The starting design is a 74-residue minibinder that lays its third helix and C-terminal tail against the target, a diamine N-acetyltransferase from Bacteroidota.

Target: MLNLKGKHISLRALEPNDLDFLYQLENDTSIWEISGTLKPYSKKVLRLYLENAHRDIYDVKQLRLCICNEKDKCIGLVDLFDFDPKNRRAGIGVVISNAADQNKGTGTEVVSLLCEYAFSILDVHQLYANILEGNSASIHLFKKLGFERIGVKKEWIRTKNGFKDEIMYQKINSYES

Starting design: GKEELRALALERLEELRRADENGIFDEQREALLARANDPATSEAELREVIDDAEDYIMFVRLRGRGKDDGRNRL

The two are predicted to dock like this:
């Protein structure tokens, strides 16, 4: 599980040495708009989080992995969240940390790898993604990978530019039947 | 005073209980509750209870961010 290898990226578990990366990412106020984050994350809390990163997805209902480039540098995070083994489903999310690493096809490879892992190893029946209205790069990525739009939560996210819709995309595992 | 700190500690532990829907910290929360309710617990120990509870709340929020915060940015 530690080394999900793609062509240009790999996905690995979080390690204690990721503290500085997490500190920069989780305190990047540009992502707080959608998270409801109200105050900075201390290194103490992030260190506690890293100490518990080994906990089983069946226990904590989340798997969070570092996205590493060809130089083994962590450039983002990918999540499976709301893991529900009874109903065999999970949510998926991807954050590329720096603008310089965005819009390069990295997310496509990341999501493809994690979908394969989730369907084959975690035995999920479906994956979903929650995408903010206007996030055309993400919409394009998930549609390209076979996710279908299934619903809209109207005015779900408060942003500095008003309330925005949250759009739900879904992929059902077609290889089970 | 001490009783104000105890009240704050109990309030934070209730906040943790509500936030921690998956019970990640149930065992730790119960230990902190016992500490907060013990008449012999010092002011310094009550401040430690408050700090730990607040750290656990922040942890739970971070763990849950894939749902609300890990929204895609590519």
């Amino acid at each position: 599980m530690l080394n999900l290898k793609g062509k240009h990226i790999s996905l690995r578990a979080l390690e204690p040495n990721d503290l500085d990366f997490l500190y920069q990412l989780e305190n990047d106020t540009s992502i707080w708009e959608i998270s409801g984050t109200l105050k900075p994350y201390s290194k103490k809390v992030l260190r506690l989080y890293l100490e518990n990163a080994h906990r089983d997805i069946y226990d904590v209902k989340q798997l969070r992995l570092c996205i590493c480039n060809e130089k083994d540098k962590c450039i983002g995070l990918v999540d499976l969240f709301d893991f529900d083994p009874k109903n065999r489903r999970a949510g998926i999310g991807v954050v590329i940390s720096n603008a310089a690493d965005q819009n390069k096809g990295t997310g496509t490879e990341v999501v493809s790898l994690l979908c394969e892992y989730a369907f084959s190893i975690l035995d999920v029946h479906q994956l979903y993604a929650n995408i903010l209205e206007g996030n055309s790069a993400s919409i394009h990525l998930f549609k390209k990978l076979g996710f279908e739009r299934i619903g809209v939560k109207k005015e779900w996210i408060r942003t500095k530019n008003g309330f925005k819709d949250e759009i739900m995309y879904q992929k059902i595992n077609s290889y089970e039947s | 005073g001490k009783e104000e700190l105890r009240a704050l500690a109990l309030e934070r532990l209730e906040e943790l209980r509500r936030a921690d829907e998956n019970g990640i910290f149930d065992e730790q929360r119960e230990a902190l509750l016992a500490r907060a309710n013990d008449p012999a617990t010092s002011e310094a120990e009550l401040r430690e209870v408050i700090d730990d509870a607040e750290d656990y709340i922040m942890f739970v929020r971070l763990r849950g961010r894939g749902k609300d915060d890990g929204r895609n940015r590519l």

The binder's third helix rests against the target's K44, V45, L48 and Y49, while its tail runs along the target's V94 and I96. All structures here, and all judgements of whether binding rises, falls or holds, are computed rather than measured. Each variant is made from, and compared with, the working design, the best so far. Substitutions are always in the binder.

In the third helix, R63 touches the target's Y49, V60 and Q62 and hydrogen-bonds to its N52 backbone. Does R63M give a stronger binder, a weaker binder or no change?

Prediction: Stronger binder, and R63M is kept. Methionine gives up the bond to the target's N52 but retains the packing. This partly hydrophobic patch probably prefers an uncharged side chain.

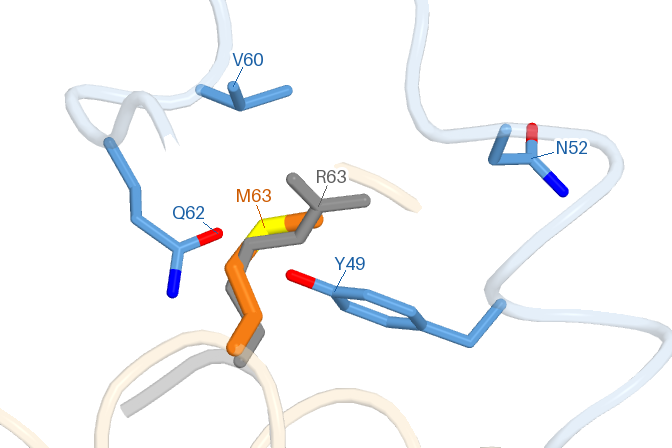
R63M beside the target's Y49, N52, V60 and Q62, with the old side chain gray, the new one orange and target residues blue. The close-ups each come from a single predicted structure, whose polar contacts are dashed; the text goes by what most predictions agree on, which may be fewer bonds.

Loop residue N22 touches the target's K61, while D26, in the second helix, has no lasting contact. Is the N22L/D26A variant better, worse or the same for binding?

Prediction: Better, and both are kept. L22 adds the target's V60, A26 stays out of contact, and the binder's F25 now meets the target's L48. Extra hydrophobic packing may explain the gain, though neither substitution is tested alone.

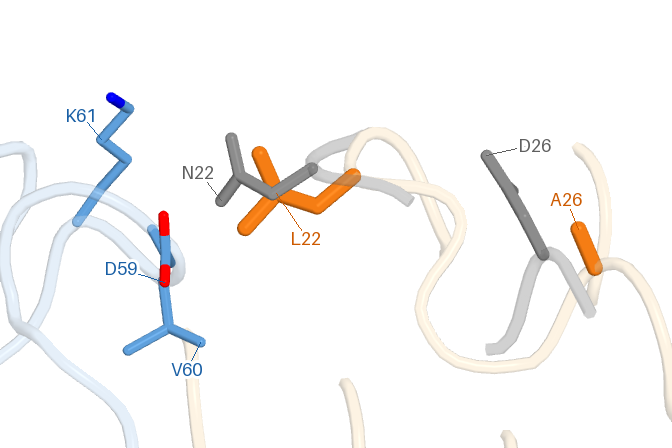
N22L and D26A with the target's D59, V60 and K61.

In the third helix, E54 grazes the target's K39, and D55 lies against its K44 and V45, forming a salt bridge with K44. Is E54L/D55T affinity-enhancing, affinity-reducing or affinity-neutral?

Prediction: Affinity-reducing. L54 makes no lasting contact, and T55 keeps the packing without the salt bridge. Removing acids beside the target's lysines is the likely cost.

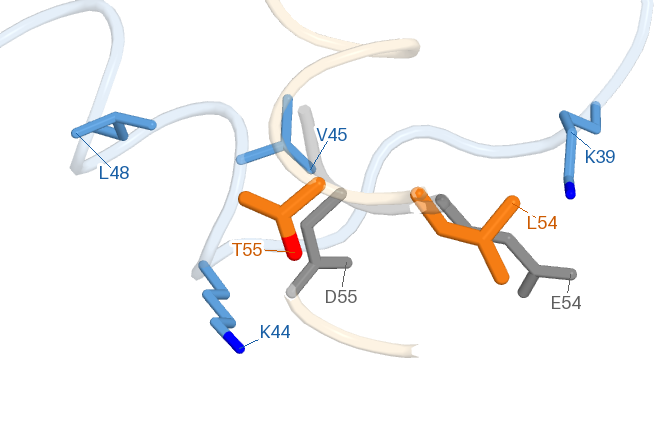
E54L and D55T with the target's K39, K44, V45 and L48.

L62, in the third helix, nestles against the target's E26, Y41 and Y49, and the tail's L74 against its V94, A137, S138 and L141. Which bin fits L62N/L74R: stronger, weaker or unchanged binding?

Prediction: Much weaker. No reliable bound arrangement emerges. Polar side chains probably suit these largely hydrophobic sites poorly, but their separate effects are unknown.

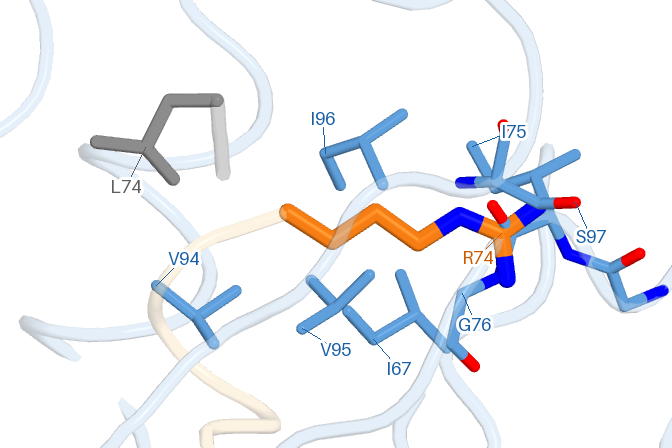
L74R, with the variant laid onto the earlier design's pose, near the target's V94, V95, I96 and S97.

Along the third helix, E54 brushes the target's K39, Y56 touches its L48, and L62 meets its E26, Y41 and Y49. Does E54S/Y56W/L62I bind better, worse or the same?

Prediction: Far worse. The variant cannot be placed with confidence. Isoleucine branches close to the backbone and may fit poorly where leucine sat, though the other substitutions could be responsible.

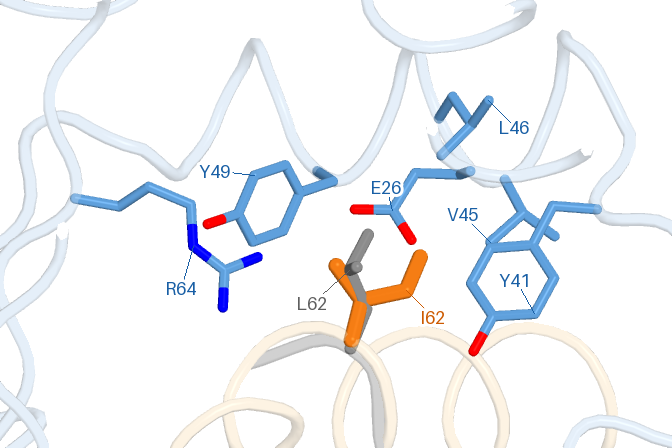
L62I with the target's E26, Y41, V45, L46, Y49 and R64.

Loop residue F25 rests on the target's L48. Would F25Y enhance affinity, reduce it or leave it alone?

Prediction: Strongly affinity-reducing. Y25 only skims the target's L48 and N52. The added hydroxyl apparently disturbs a hydrophobic contact, since it is costly to bury without a partner.

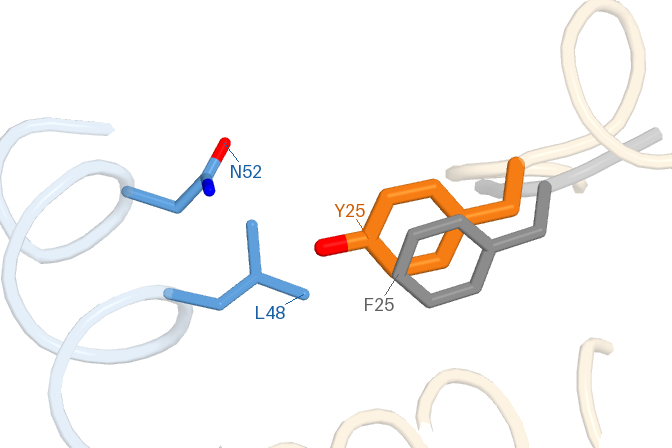
F25Y with the target's L48 and N52.

L62 and L74 occupy their largely hydrophobic sites, and D68, late in the third helix, makes a backbone hydrogen bond with the target's W156. Is L62W/D68R/L74F a stronger binder, a weaker one or unchanged?

Prediction: A much weaker binder, with no dependable placement. The aromatic rings may be too bulky for the leucine sites, but the charge reversal could also matter.

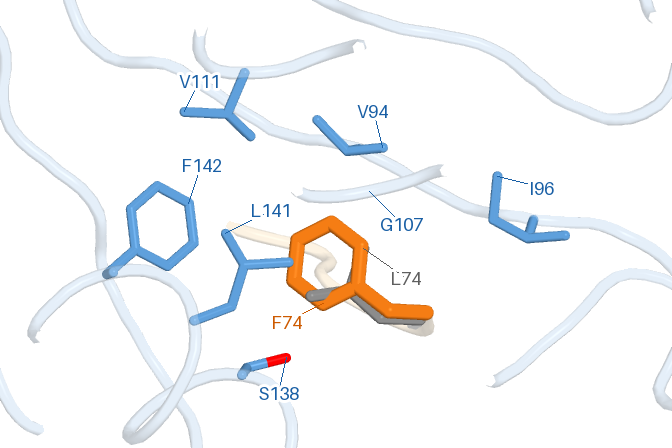
L74F with the target's V94, I96, G107, V111, S138, L141 and F142.

The binder's V60 and G64, both in the third helix, have no persistent contact with the target. Is V60F/G64A better, worse or the same for binding?

Prediction: Better, and both are kept. Neither new residue reaches the target, so any benefit is probably indirect, perhaps because alanine steadies a helix better than glycine. Elsewhere, the binder's K67 gains a salt bridge with the target's D82.

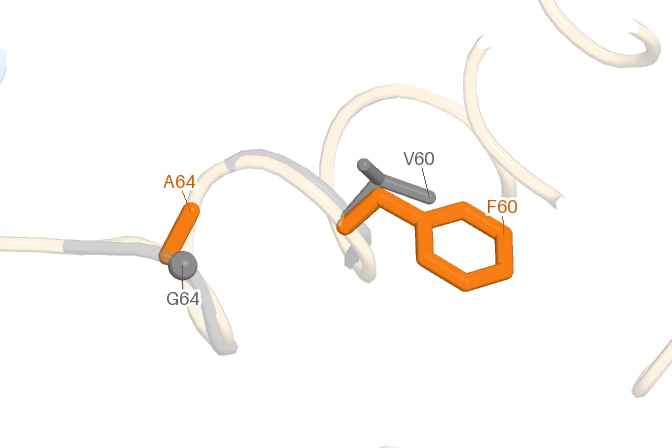
V60F and G64A, with no target residue close enough to draw.

M63 now touches the target's V60 and Q62. Is M63W affinity-enhancing, affinity-reducing or affinity-neutral?

Prediction: Roughly affinity-neutral, so methionine stays. Tryptophan also reaches the target's Y49 and N52, to no clear advantage. The site seems to accept uncharged side chains of different sizes.

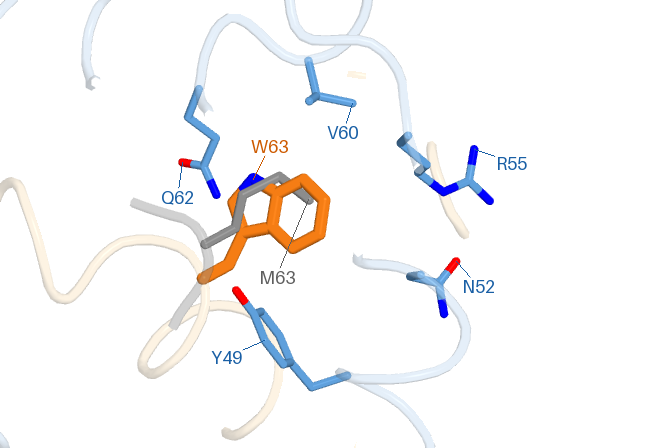
M63W with the target's Y49, N52, R55, V60 and Q62.

In the third helix, D51 has no lasting contact and G66 grazes the target's F81. The tail's R73 forms a salt bridge with the target's D28, hydrogen-bonds to its S30 and touches its I31. Does D51E/G66A/R73V give stronger, weaker or unchanged binding?

Prediction: Stronger, and all three are kept. E51 stays out of contact, while A66 settles against the target's D79 and F81. V73 touches the target's I31 and V95 and preserves backbone pairing with its V94 and I96. Valine favors strands and alanine helices, which may offset the lost polar bonds, though the credit cannot be divided.

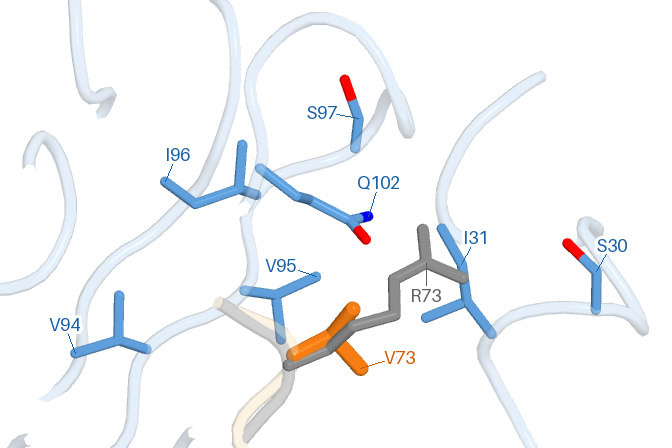
R73V with the target's S30, I31, V94, V95, I96, S97 and Q102.

In the third helix, F59 lies on the target's L48, Y49 and N52, and D69 brushes its W32 and E33. The tail's N72 hydrogen-bonds to the target's V94 and N130 backbones. Does F59V/D69N/N72H bind better, worse or the same?

Prediction: Worse. V59 no longer reaches the target's N52, N69 makes only glancing contacts, and H72 trades those backbone bonds for bonds to the target's I92 and S138. Thinner packing or the rearranged bonding could be responsible.

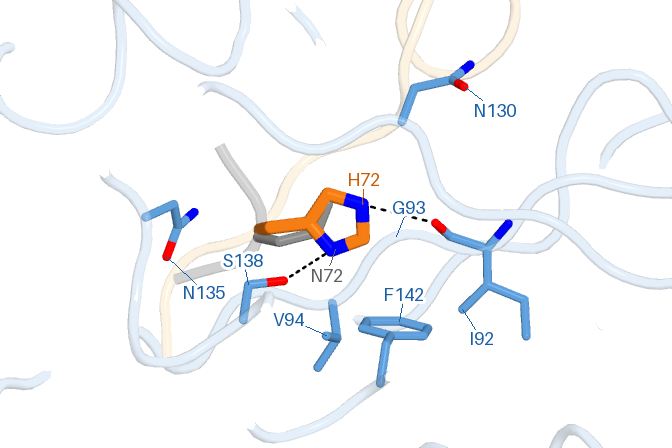
N72H with the target's I92, G93, V94, N130, N135, S138 and F142.

The tail's V73 touches the target's I31 and V95. Does V73L enhance affinity, reduce it or preserve it?

Prediction: Roughly affinity-neutral, so valine stays. Leucine adds the target's Q102 and retains the backbone pairing, which probably matters more than the exact aliphatic side chain.

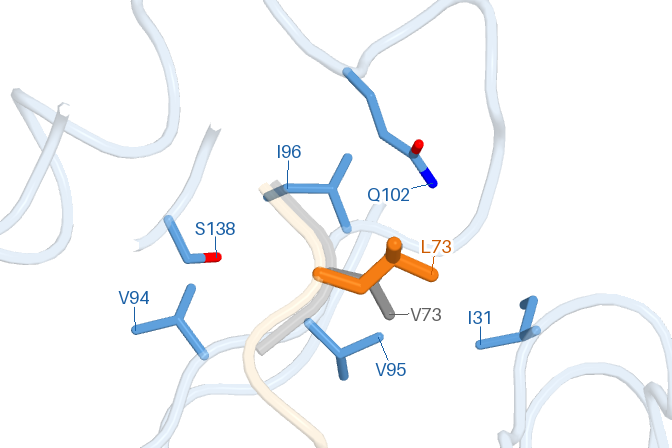
V73L with the target's I31, V94, V95, I96, Q102 and S138.

D55 now forms salt bridges with the target's K39 and K44, while L62 remains against its E26, Y41 and Y49. Where does D55N/L62S belong: stronger binder, weaker binder or no change?

Prediction: Much weaker binder. No trustworthy complex is found. Asparagine lacks the charge and serine the hydrophobic bulk, and either loss might unseat the helix.

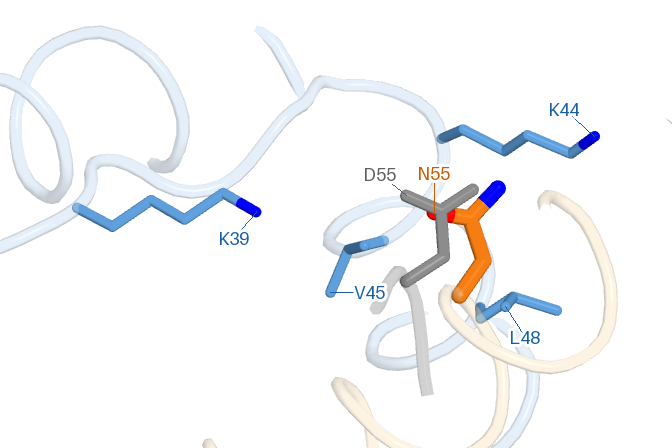
D55N with the target's K39, K44, V45 and L48.

E51 and A64, in the third helix, make no lasting contact, and the tail's G70 skims the target's L132. Is E51R/A64L/G70K better, worse or the same for binding?

Prediction: Far worse. R51 stays out of contact and L64 grazes the target's Q62. K70 gains a salt bridge with the target's E166, while the binder's R65 loses its hold on the target's W32 and E26 backbone. The contacts do not clearly explain so large a drop.

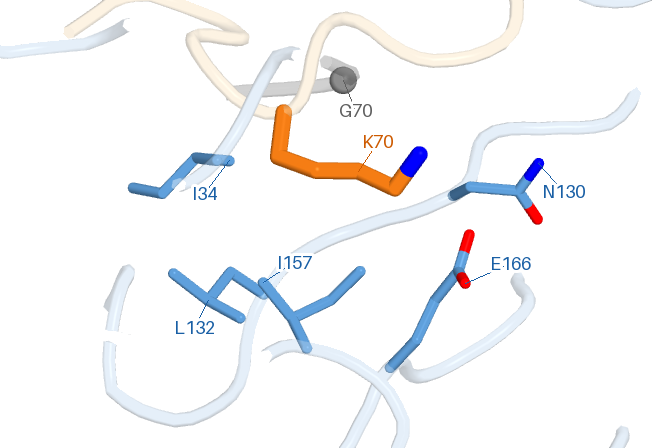
G70K with the target's I34, N130, L132, I157 and E166.

F59 covers the target's L48, Y49 and N52, and A66 meets its D79 and F81. Is F59Y/A66V affinity-enhancing, affinity-reducing or affinity-neutral?

Prediction: Strongly affinity-reducing. Y59 loses the target's L48, and V66 exchanges the target's F81 for G93. The added hydroxyl or the branched valine may shift the helix off its hydrophobic partners.

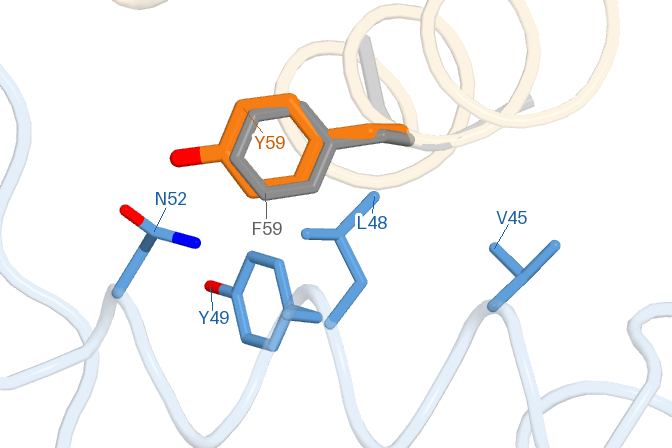
F59Y with the target's V45, L48, Y49 and N52.

D55 pairs with the target's K39 and K44, and L74 sits against its V94, S138 and L141. Does D55A/L74R make binding stronger, weaker or no different?

Prediction: Much weaker. A55 merely brushes the target's L48, and R74 leaves the hydrophobic pocket for the target's Q102. Both anchors are lost, and both losses probably contribute.

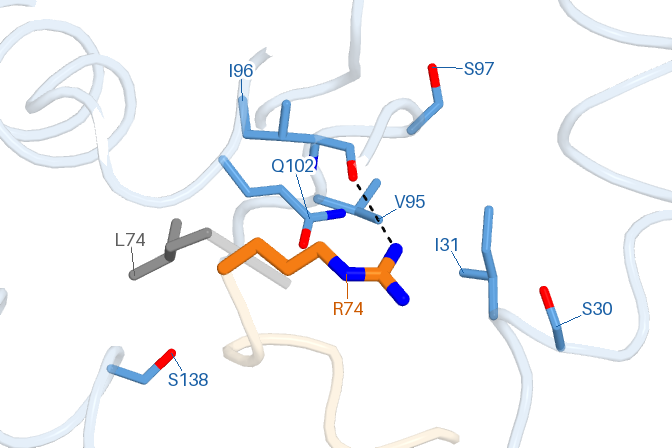
L74R with the target's S30, I31, V95, I96, S97, Q102 and S138.

With L74 against the target's V94, S138 and L141, is L74M better, worse or the same for binding?

Prediction: About the same, so leucine stays. Methionine keeps those contacts and adds the target's G107 and F142. A flexible hydrophobic chain seems to fill the pocket equally well.

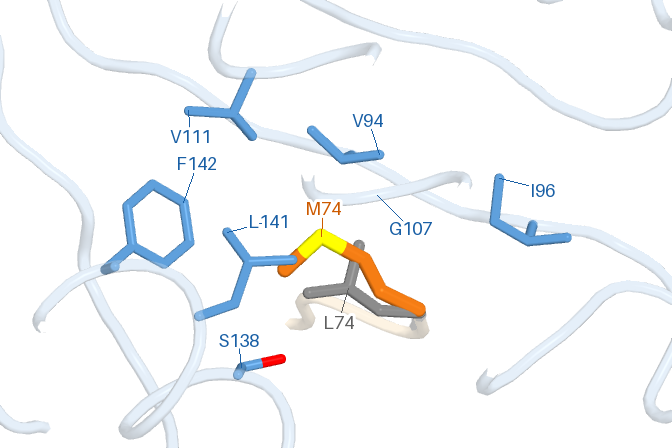
L74M with the target's V94, I96, G107, V111, S138, L141 and F142.

The best design overall carries N22L, D26A, D51E, V60F, R63M, G64A, G66A and R73V. It has a confidently modelled interface and is predicted to bind far better than the start.

Final design: GKEELRALALERLEELRRADELGIFAEQREALLARANDPATSEAELREVIEDAEDYIMFFRLMARAKDDGRNVL

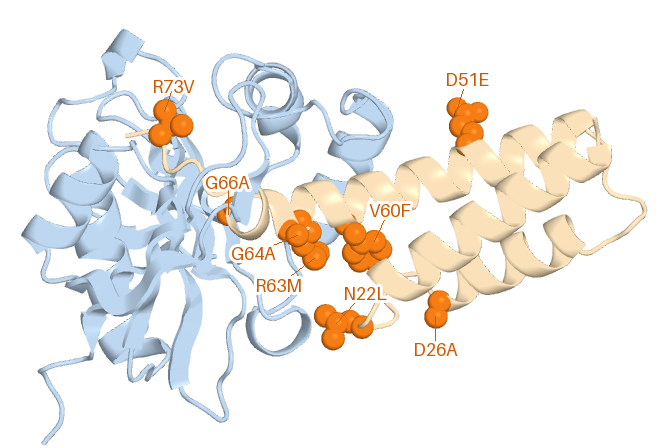
The final complex, with the target pale blue, the binder pale orange and side chains that differ from the start as orange spheres.

For this target, the predictions favor a hydrophobic helix face bordered by complementary charges. On the binder, that means an acid at 55 for the target's K39 and K44, phenylalanines at 25 and 59 for its L48, and leucine at 62 against its Y41 and Y49. Position 63 suits methionine or tryptophan, and alanine appears to suit 64 and 66. In the tail, the predictions favor N72 bonding to the target's backbone, valine or leucine at 73 with backbone pairing intact, and leucine or methionine at 74.

They argue against tyrosine at 25. More tentatively, because these substitutions come in combinations, they discourage neutralising D55, replacing F59 or L62, and putting arginine or phenylalanine at 74. Extra contacts alone do not ensure better predicted binding.